Student: The target is glycoprotein hormone beta-5 from Gadus, and the starting design is a 76-residue minibinder.

Target: LLLRTLPAADPQARVAPVDLRRFVGCAVREFTFLARKPGCGALHITTDACWGRCETWEKPVVEPPFVEVHQRVCTYNETRTASVRLPGCSPGVEPTYSYPVARSCHCGVCLTSTTECLTSA

Starting design: QFNEESNNPIEIEVEGLSEDELIMAASFIYHFAKPNGFSRKDALRALRKYKKKAKKIGSKDAIQAFDIHISRVKQQ

Backbone model:
Amino acid sequence: LLLRTLPAADPQARVAPVDLRRFVGCAVREFTFLARKPGCGALHITTDACWGRCETWEKPVVEPPFVEVHQRVCTYNETRTASVRLPGCSPGVEPTYSYPVARSCHCGVCLTSTTECLTSA
Amino acid sequence: QFNEESNNPIEIEVEGLSEDELIMAASFIYHFAKPNGFSRKDALRALRKYKKKAKKIGSKDAIQAFDIHISRVKQQ
């Protein structure tokens, strides 16, 4: 295959497979946790949650110190609530257990300081 | 949005302690606690518990995710 004489495309120009351990992005991914409530049995739940790494980058600005640091975080965008009944609840203990299900995830923009995430700008 | 006191303590156990699971746990805990009416104190307790685990494995990305969501709780 590499012995073709027509050099229209260099086979070595193909990008190596992306190393998923270094993936930058934010996606919906299955997440399993153990739901517990005093007075009830535990239950393993698999939900959709947000997985990813978002880049932090620097933006040159005209005001001192001339760099604005942008930090992004992978978090829920659209969310729905799901419910299950926990097993083995004692009398008088409400068995309903609610948890979030990610319908979509996104990289939100956050300032790197100690205070808050900005959703835009 | 967060209640001052919670009638039912938040109880979740993140099954895995890998870097990827801890990163997911940070936003999960925040979005679990808020609509379930958990107190600010209980939400912070849960986030800080798992941030401690992120520190133990030395994951800068997981620690950052927890710090951001801890800040989100404090702003509520």

How does the design sit?

Tutor: Its first strand pairs with the target's strand at Leu34 and Arg36. Its first helix lays Met24, Phe28 and Phe32 on a largely hydrophobic surface that includes the target's Phe31, Phe33, Trp51, Tyr99 and Pro100. Its third helix runs past the target's Gln71, Val73 and Thr75. All structures and changes in binding here are computed, not measured. Each variant carries substitutions in the incumbent, the best binder so far.

Student: Is the variant with methionine 24 to leucine and phenylalanine 28 to tryptophan worse at binding than the starting design?

Tutor: Yes, it is predicted to be far worse. Leu24 keeps methionine's contacts, but Trp28 loses the target's Thr47, and the binder's Glu11 comes away from the target's Arg36. The larger ring may fit poorly, though either substitution could be responsible.

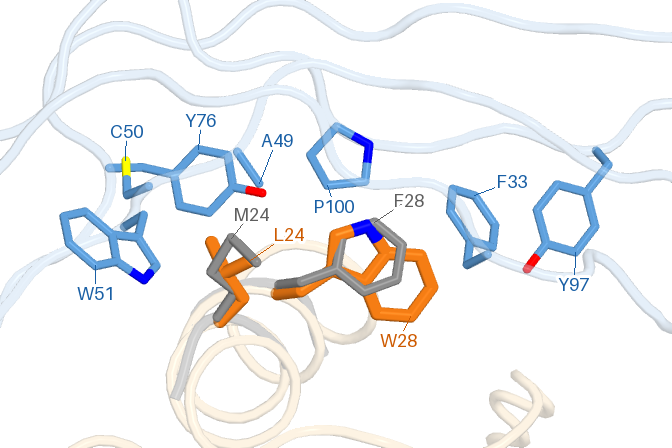
Methionine 24 to leucine and phenylalanine 28 to tryptophan, old side chains gray and new orange, with target residues including Phe33, Trp51 and Pro100 in blue. Here and below, any dashes link polar atoms that lie close in one sampled model; the text counts only contacts that most of the models share.

Student: How does methionine 24 to glutamate with phenylalanine 32 to valine stack up on binding?

Tutor: Behind the incumbent, as modelled. Glu24 gains a salt bridge to the target's Arg29 but brings charge onto a hydrophobic patch, while the smaller Val32 loses the target's Tyr97. Either could be costly.

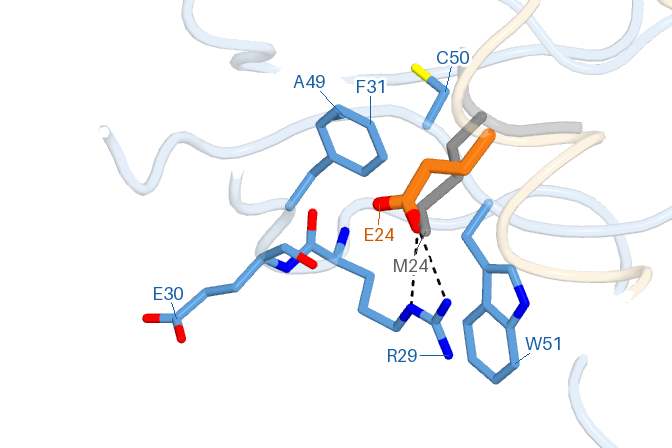
Methionine 24 to glutamate, near the target's Arg29, Phe31 and Trp51.

Student: Is binding diminished by isoleucine 68 to phenylalanine?

Tutor: No, it is predicted to be enhanced, and this variant becomes the incumbent. Ile68, in the third helix, touches the target's Gln71 and Val73. Phenylalanine gives up the former but reaches the target's Gly108, Val109 and Cys110, probably burying more nonpolar surface.

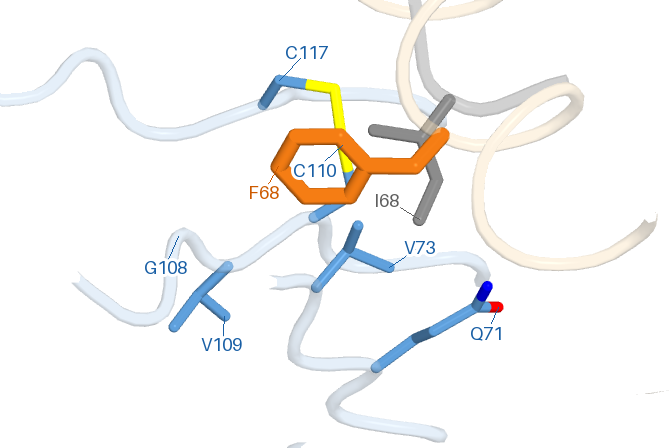
Isoleucine 68 to phenylalanine, with the target's Val73, Gly108, Val109 and Cys110.

Student: Is the variant with glutamate 13 to arginine and glutamate 15 to arginine worse than this incumbent?

Tutor: No, their predicted binding is comparable, so the incumbent stays. Arg13 trades a salt bridge with the target's Arg36 for a like-charge approach, yet keeps the strand pairing. Arg15 loses the target's His44 but bonds backbone to backbone with its Thr32. The backbone seems to matter more than charge here.

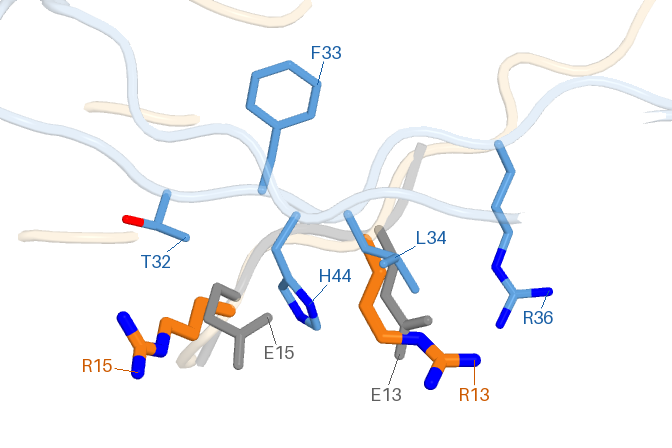
Glutamates 13 and 15 to arginine, beside the target's Thr32, Arg36 and His44.

Student: Where does histidine 69 to leucine stand?

Tutor: Behind in predicted binding. His69, in the third helix, hydrogen-bonds to the target's Thr75. Leucine cannot, and only grazes the target's Val73, so it apparently gives up a useful polar contact for little packing.

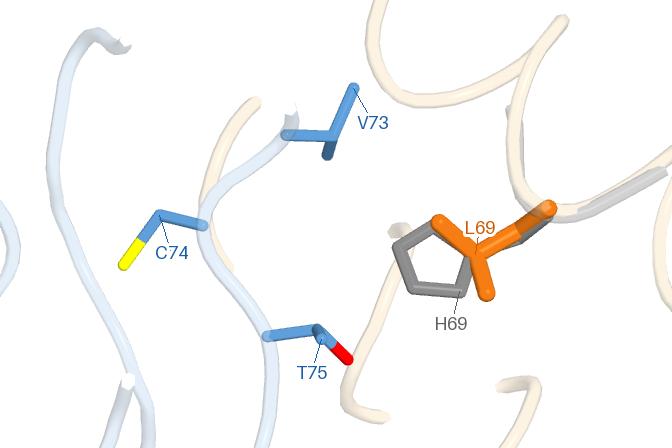
Histidine 69 to leucine, near the target's Val73 and Thr75.

Student: Does glutamate 13 to valine diminish binding?

Tutor: No, computed binding is essentially undiminished. Valine, which suits strands, keeps the backbone bond to the target's Leu34 and rests against its Arg36. The binder's Glu11 takes over the salt bridge, which may compensate.

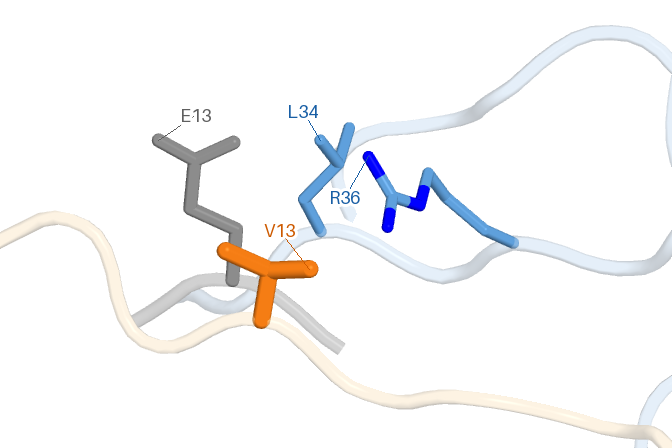
Glutamate 13 to valine, with the target's Leu34 and Arg36.

Student: Is methionine 24 to glutamine with serine 27 to valine worse than the incumbent?

Tutor: Yes, far worse by prediction. Gln24 puts a polar amide against the target's Phe31 and loses its Trp51. Val27 touches the target's Thr75 and Tyr76, as serine does, but is bulkier and branched, which can be awkward in a helix. Their effects cannot be separated.

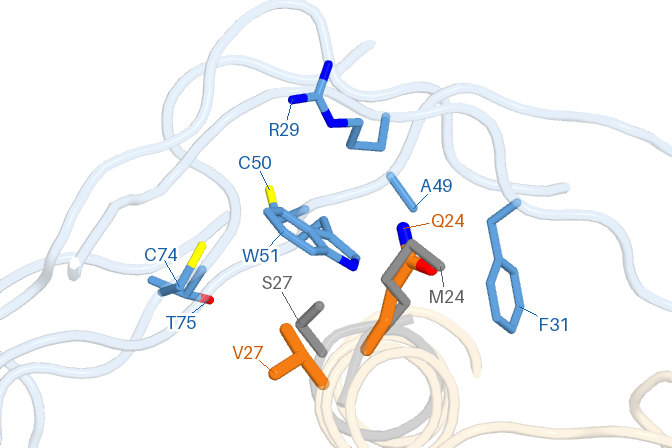
Methionine 24 to glutamine and serine 27 to valine, near the target's Phe31, Trp51 and Thr75.

Student: How does valine 14 to isoleucine compare?

Tutor: Roughly level in modelled binding. Both side chains, just past the binder's strand, lean on the target's Phe31, and the extra carbon seems to add little.

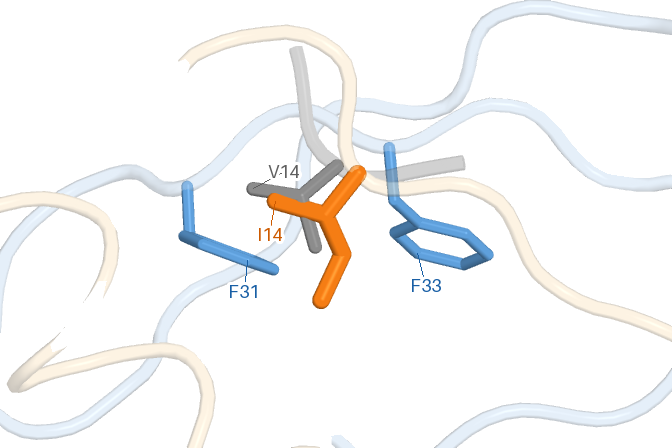
Valine 14 to isoleucine, beside the target's Phe31 and Phe33.

Student: Is binding diminished by glutamate 11 to isoleucine with phenylalanine 32 to valine?

Tutor: Yes, it is predicted to be diminished. Ile11 still touches the target's Arg36 but loses the backbone hydrogen bond to it. Val32 keeps the ring's neighbours, the target's Tyr97, Tyr99 and Pro100, though presumably covering less of them. Both may contribute.

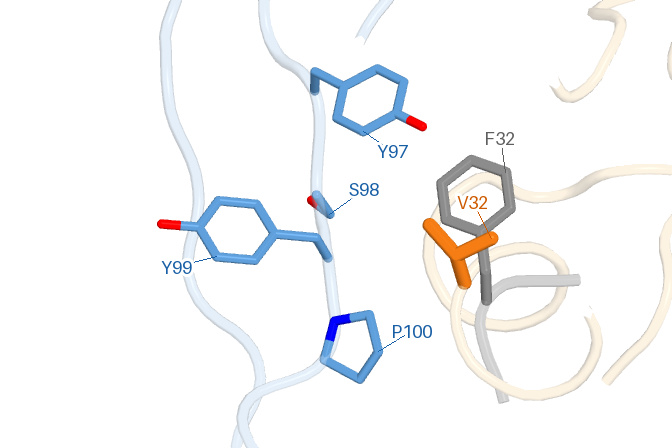
Phenylalanine 32 to valine, against the target's Tyr97, Tyr99 and Pro100.

Student: Is the glutamine 76 to leucine variant a worse binder?

Tutor: Yes, it is expected to bind worse. The binder's last residue goes from brushing the target's Thr119 to having no stable contact, and the binder's Arg72 loses its hydrogen bond to the target's Thr75. These small changes do not clearly explain the result.

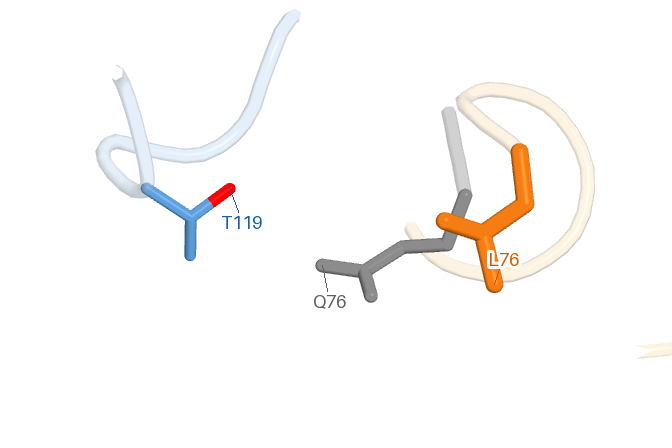
Glutamine 76 to leucine, near the target's Thr119.

Student: How does phenylalanine 32 to histidine stack up?

Tutor: Behind, the predictions say. Histidine still meets the target's Tyr99 and Pro100, but swaps packing against its Tyr97 for a hydrogen bond. This lone substitution suggests the site favors a large nonpolar ring, which also fits both variants containing Val32.

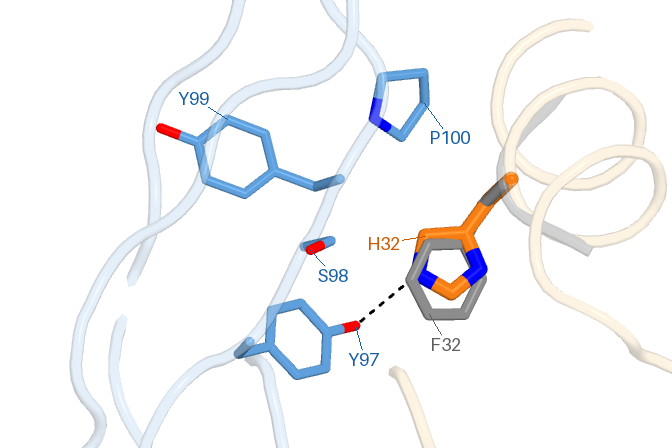
Phenylalanine 32 to histidine, with the target's Tyr97, Tyr99 and Pro100.

Student: Does isoleucine 12 to methionine with histidine 31 to glutamine diminish binding?

Tutor: No, predicted binding is about unchanged. Met12 preserves the hydrophobic contact with the target's Phe33. Gln31 stays against the target's Tyr76 and Pro100 and adds its Thr79. The binder's residues 31 and 72 both lose hydrogen bonds to the target's Thr75, so those bonds look dispensable.

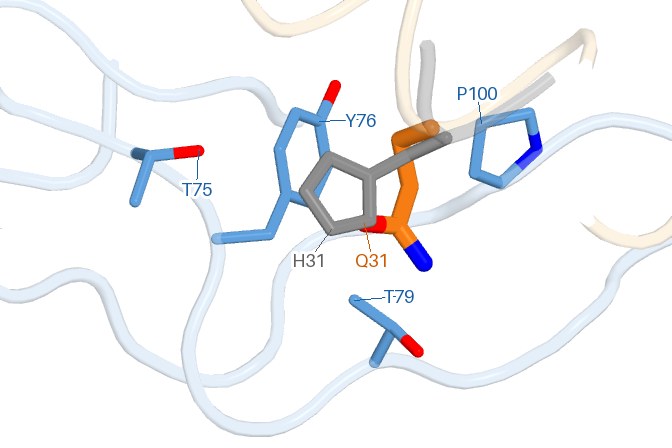
Histidine 31 to glutamine, among the target's Thr75, Tyr76, Thr79 and Pro100.

Student: Is isoleucine 12 to glutamine with glutamate 15 to phenylalanine worse than the incumbent?

Tutor: Yes, worse as computed. Gln12 only skims the target's Phe33, Phe15 makes no lasting contact, and the strand loses its backbone bonds to the target's Leu34 and Arg36. Losing a hydrophobic anchor at position 12 could loosen the strand, but Phe15 may share the blame.

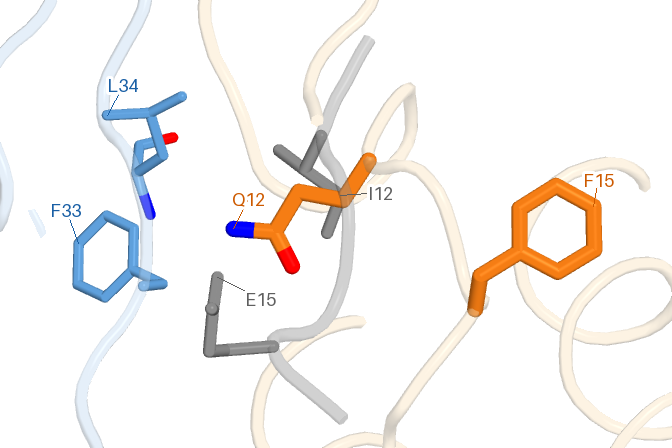
Isoleucine 12 to glutamine and glutamate 15 to phenylalanine, with the old binder laid onto the new pose by the target's Phe33 and Leu34.

Student: Where does aspartate 20 to threonine land?

Tutor: Roughly level in predicted binding. In the first helix, threonine still lies against the target's Trp51, but loses the hydrogen bond to it and the salt bridge to the target's Arg29. Water competes for such polar partners, which may explain why they add little.

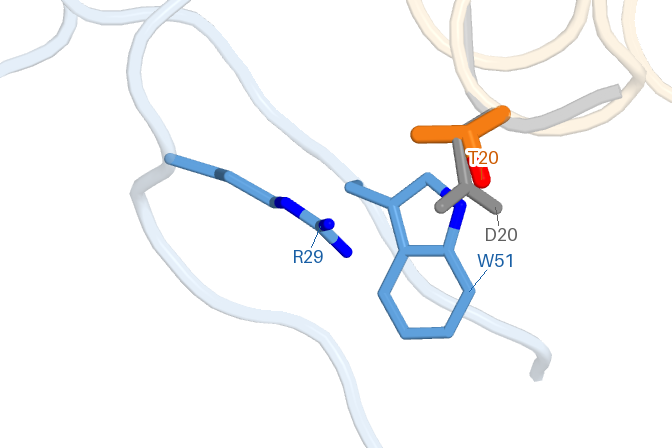
Aspartate 20 to threonine, beside the target's Arg29 and Trp51.

Student: Is binding diminished by phenylalanine 28 to arginine with phenylalanine 68 to asparagine?

Tutor: Yes, predicted binding falls sharply, and no reliable bound arrangement emerges. In the incumbent, Phe28 nestles among the target's Phe31, Phe33, Thr47 and Pro100, while Phe68 covers another patch. Charged and polar replacements plausibly remove both anchors, though their shares are unknown.

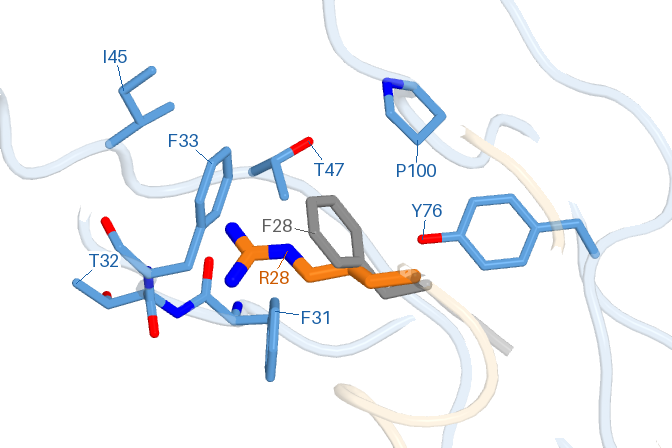
Phenylalanine 28 to arginine, with the variant laid onto the earlier design's pose among the target's Phe31, Phe33, Thr47 and Pro100.

Student: Is the aspartate 61 to serine variant worse at binding?

Tutor: No, they are comparable as modelled. In the third helix, a hydrogen bond replaces the salt bridge to the target's Arg53, and apparently serves as well.

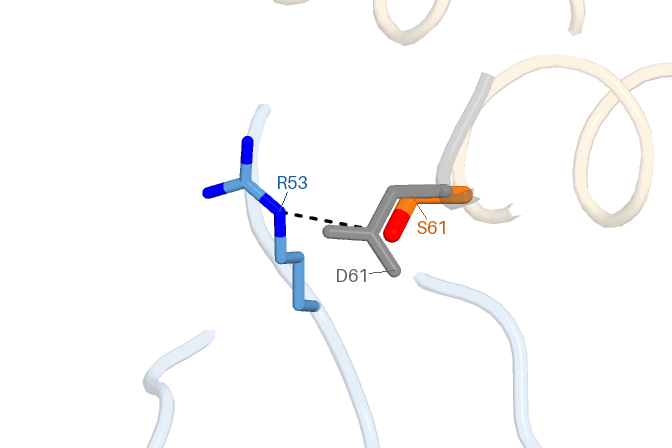
Aspartate 61 to serine, next to the target's Arg53.

Student: How does aspartate 61 to glutamine stack up?

Tutor: It is also predicted to be roughly level. Glutamine hydrogen-bonds to the target's Arg53 and the backbone of its Gly52. This position seems to accept polar side chains of different lengths, charged or not.

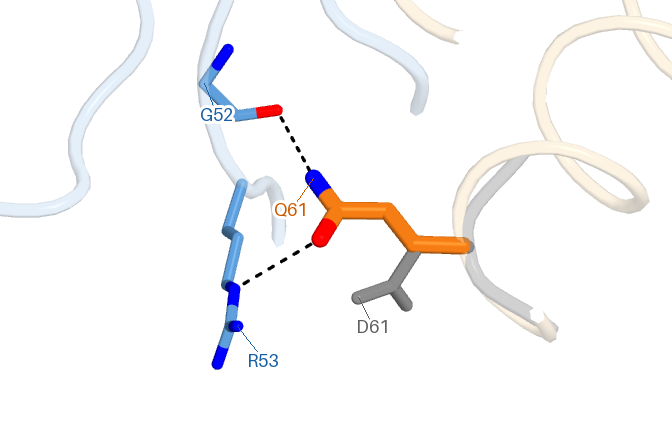
Aspartate 61 to glutamine, with the target's Gly52 and Arg53.

Student: Is binding diminished by alanine 65 to tryptophan?

Tutor: Yes, greatly, according to the prediction. Alanine hardly reaches the target's Val73, whereas tryptophan presses against it. However, the binder's Gln64 loses that same partner and its Phe68 loses the target's Gly108. The bulky ring probably crowds the third helix out of its seat.

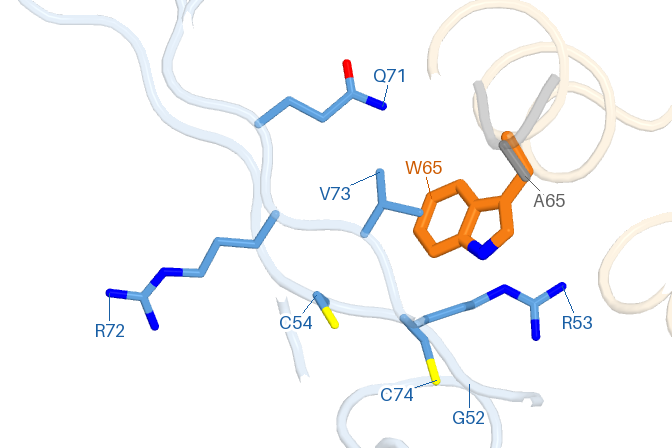
Alanine 65 to tryptophan, near the target's Arg53, Gln71 and Val73.

Student: Is serine 27 to glycine with proline 35 to isoleucine worse than the incumbent?

Tutor: No, it is predicted to bind better, and it becomes the incumbent. Gly27 gives up the target's Thr75 and keeps only a faint touch on its Tyr76. Pro35 has no persistent contact, whereas Ile35 packs against the target's Thr81, Tyr99 and Pro100. The added hydrophobic cover may help, as may extra room at position 27, but neither substitution appears alone.

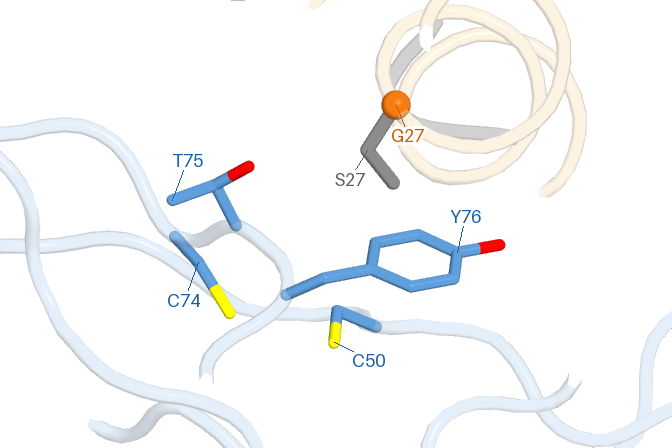
Serine 27 to glycine, near the target's Thr75 and Tyr76.

Student: Which design comes out best overall?

Tutor: That one, carrying Gly27, Ile35 and Phe68. It is predicted to bind far better than the starting design, with a confidently modelled interface.

Final design: QFNEESNNPIEIEVEGLSEDELIMAAGFIYHFAKINGFSRKDALRALRKYKKKAKKIGSKDAIQAFDFHISRVKQQ

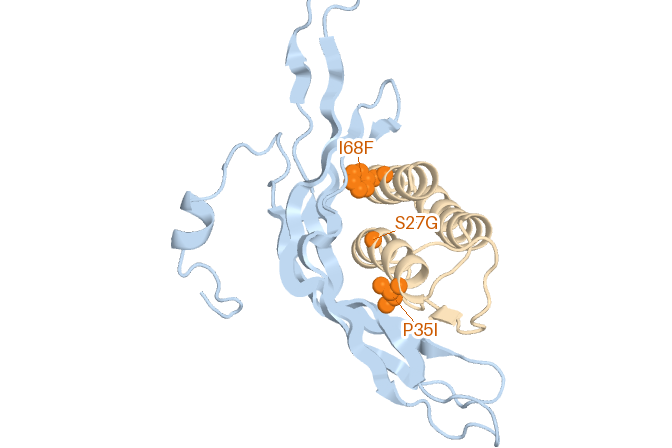
The whole final complex, target pale blue and binder pale orange, with side chains that differ from the start as orange spheres.

Student: What does this target want from a binder?

Tutor: The predictions favor hydrophobic anchors that fit closely. Phenylalanine at binder position 68 reaches the target's Val109 and Cys110, and phenylalanine at 32 covers its Tyr97, Tyr99 and Pro100. Met24 and Phe28, on the target's Phe31, look worth keeping, although they change only in paired substitutions. Isoleucine at 35 and glycine at 27 are favored together.

The binder's strand should keep its backbone pairing with the target's Leu34 and Arg36, probably helped by a hydrophobic residue at 12. Histidine at binder position 69, bonded to the target's Thr75, is preferred to leucine, while the salt bridges from positions 13, 20 and 61 look individually replaceable.

The predictions argue against bulk at 65, leucine at 76, and polar or charged side chains at the hydrophobic anchors. A new contact is a poor bargain if it unseats its neighbours.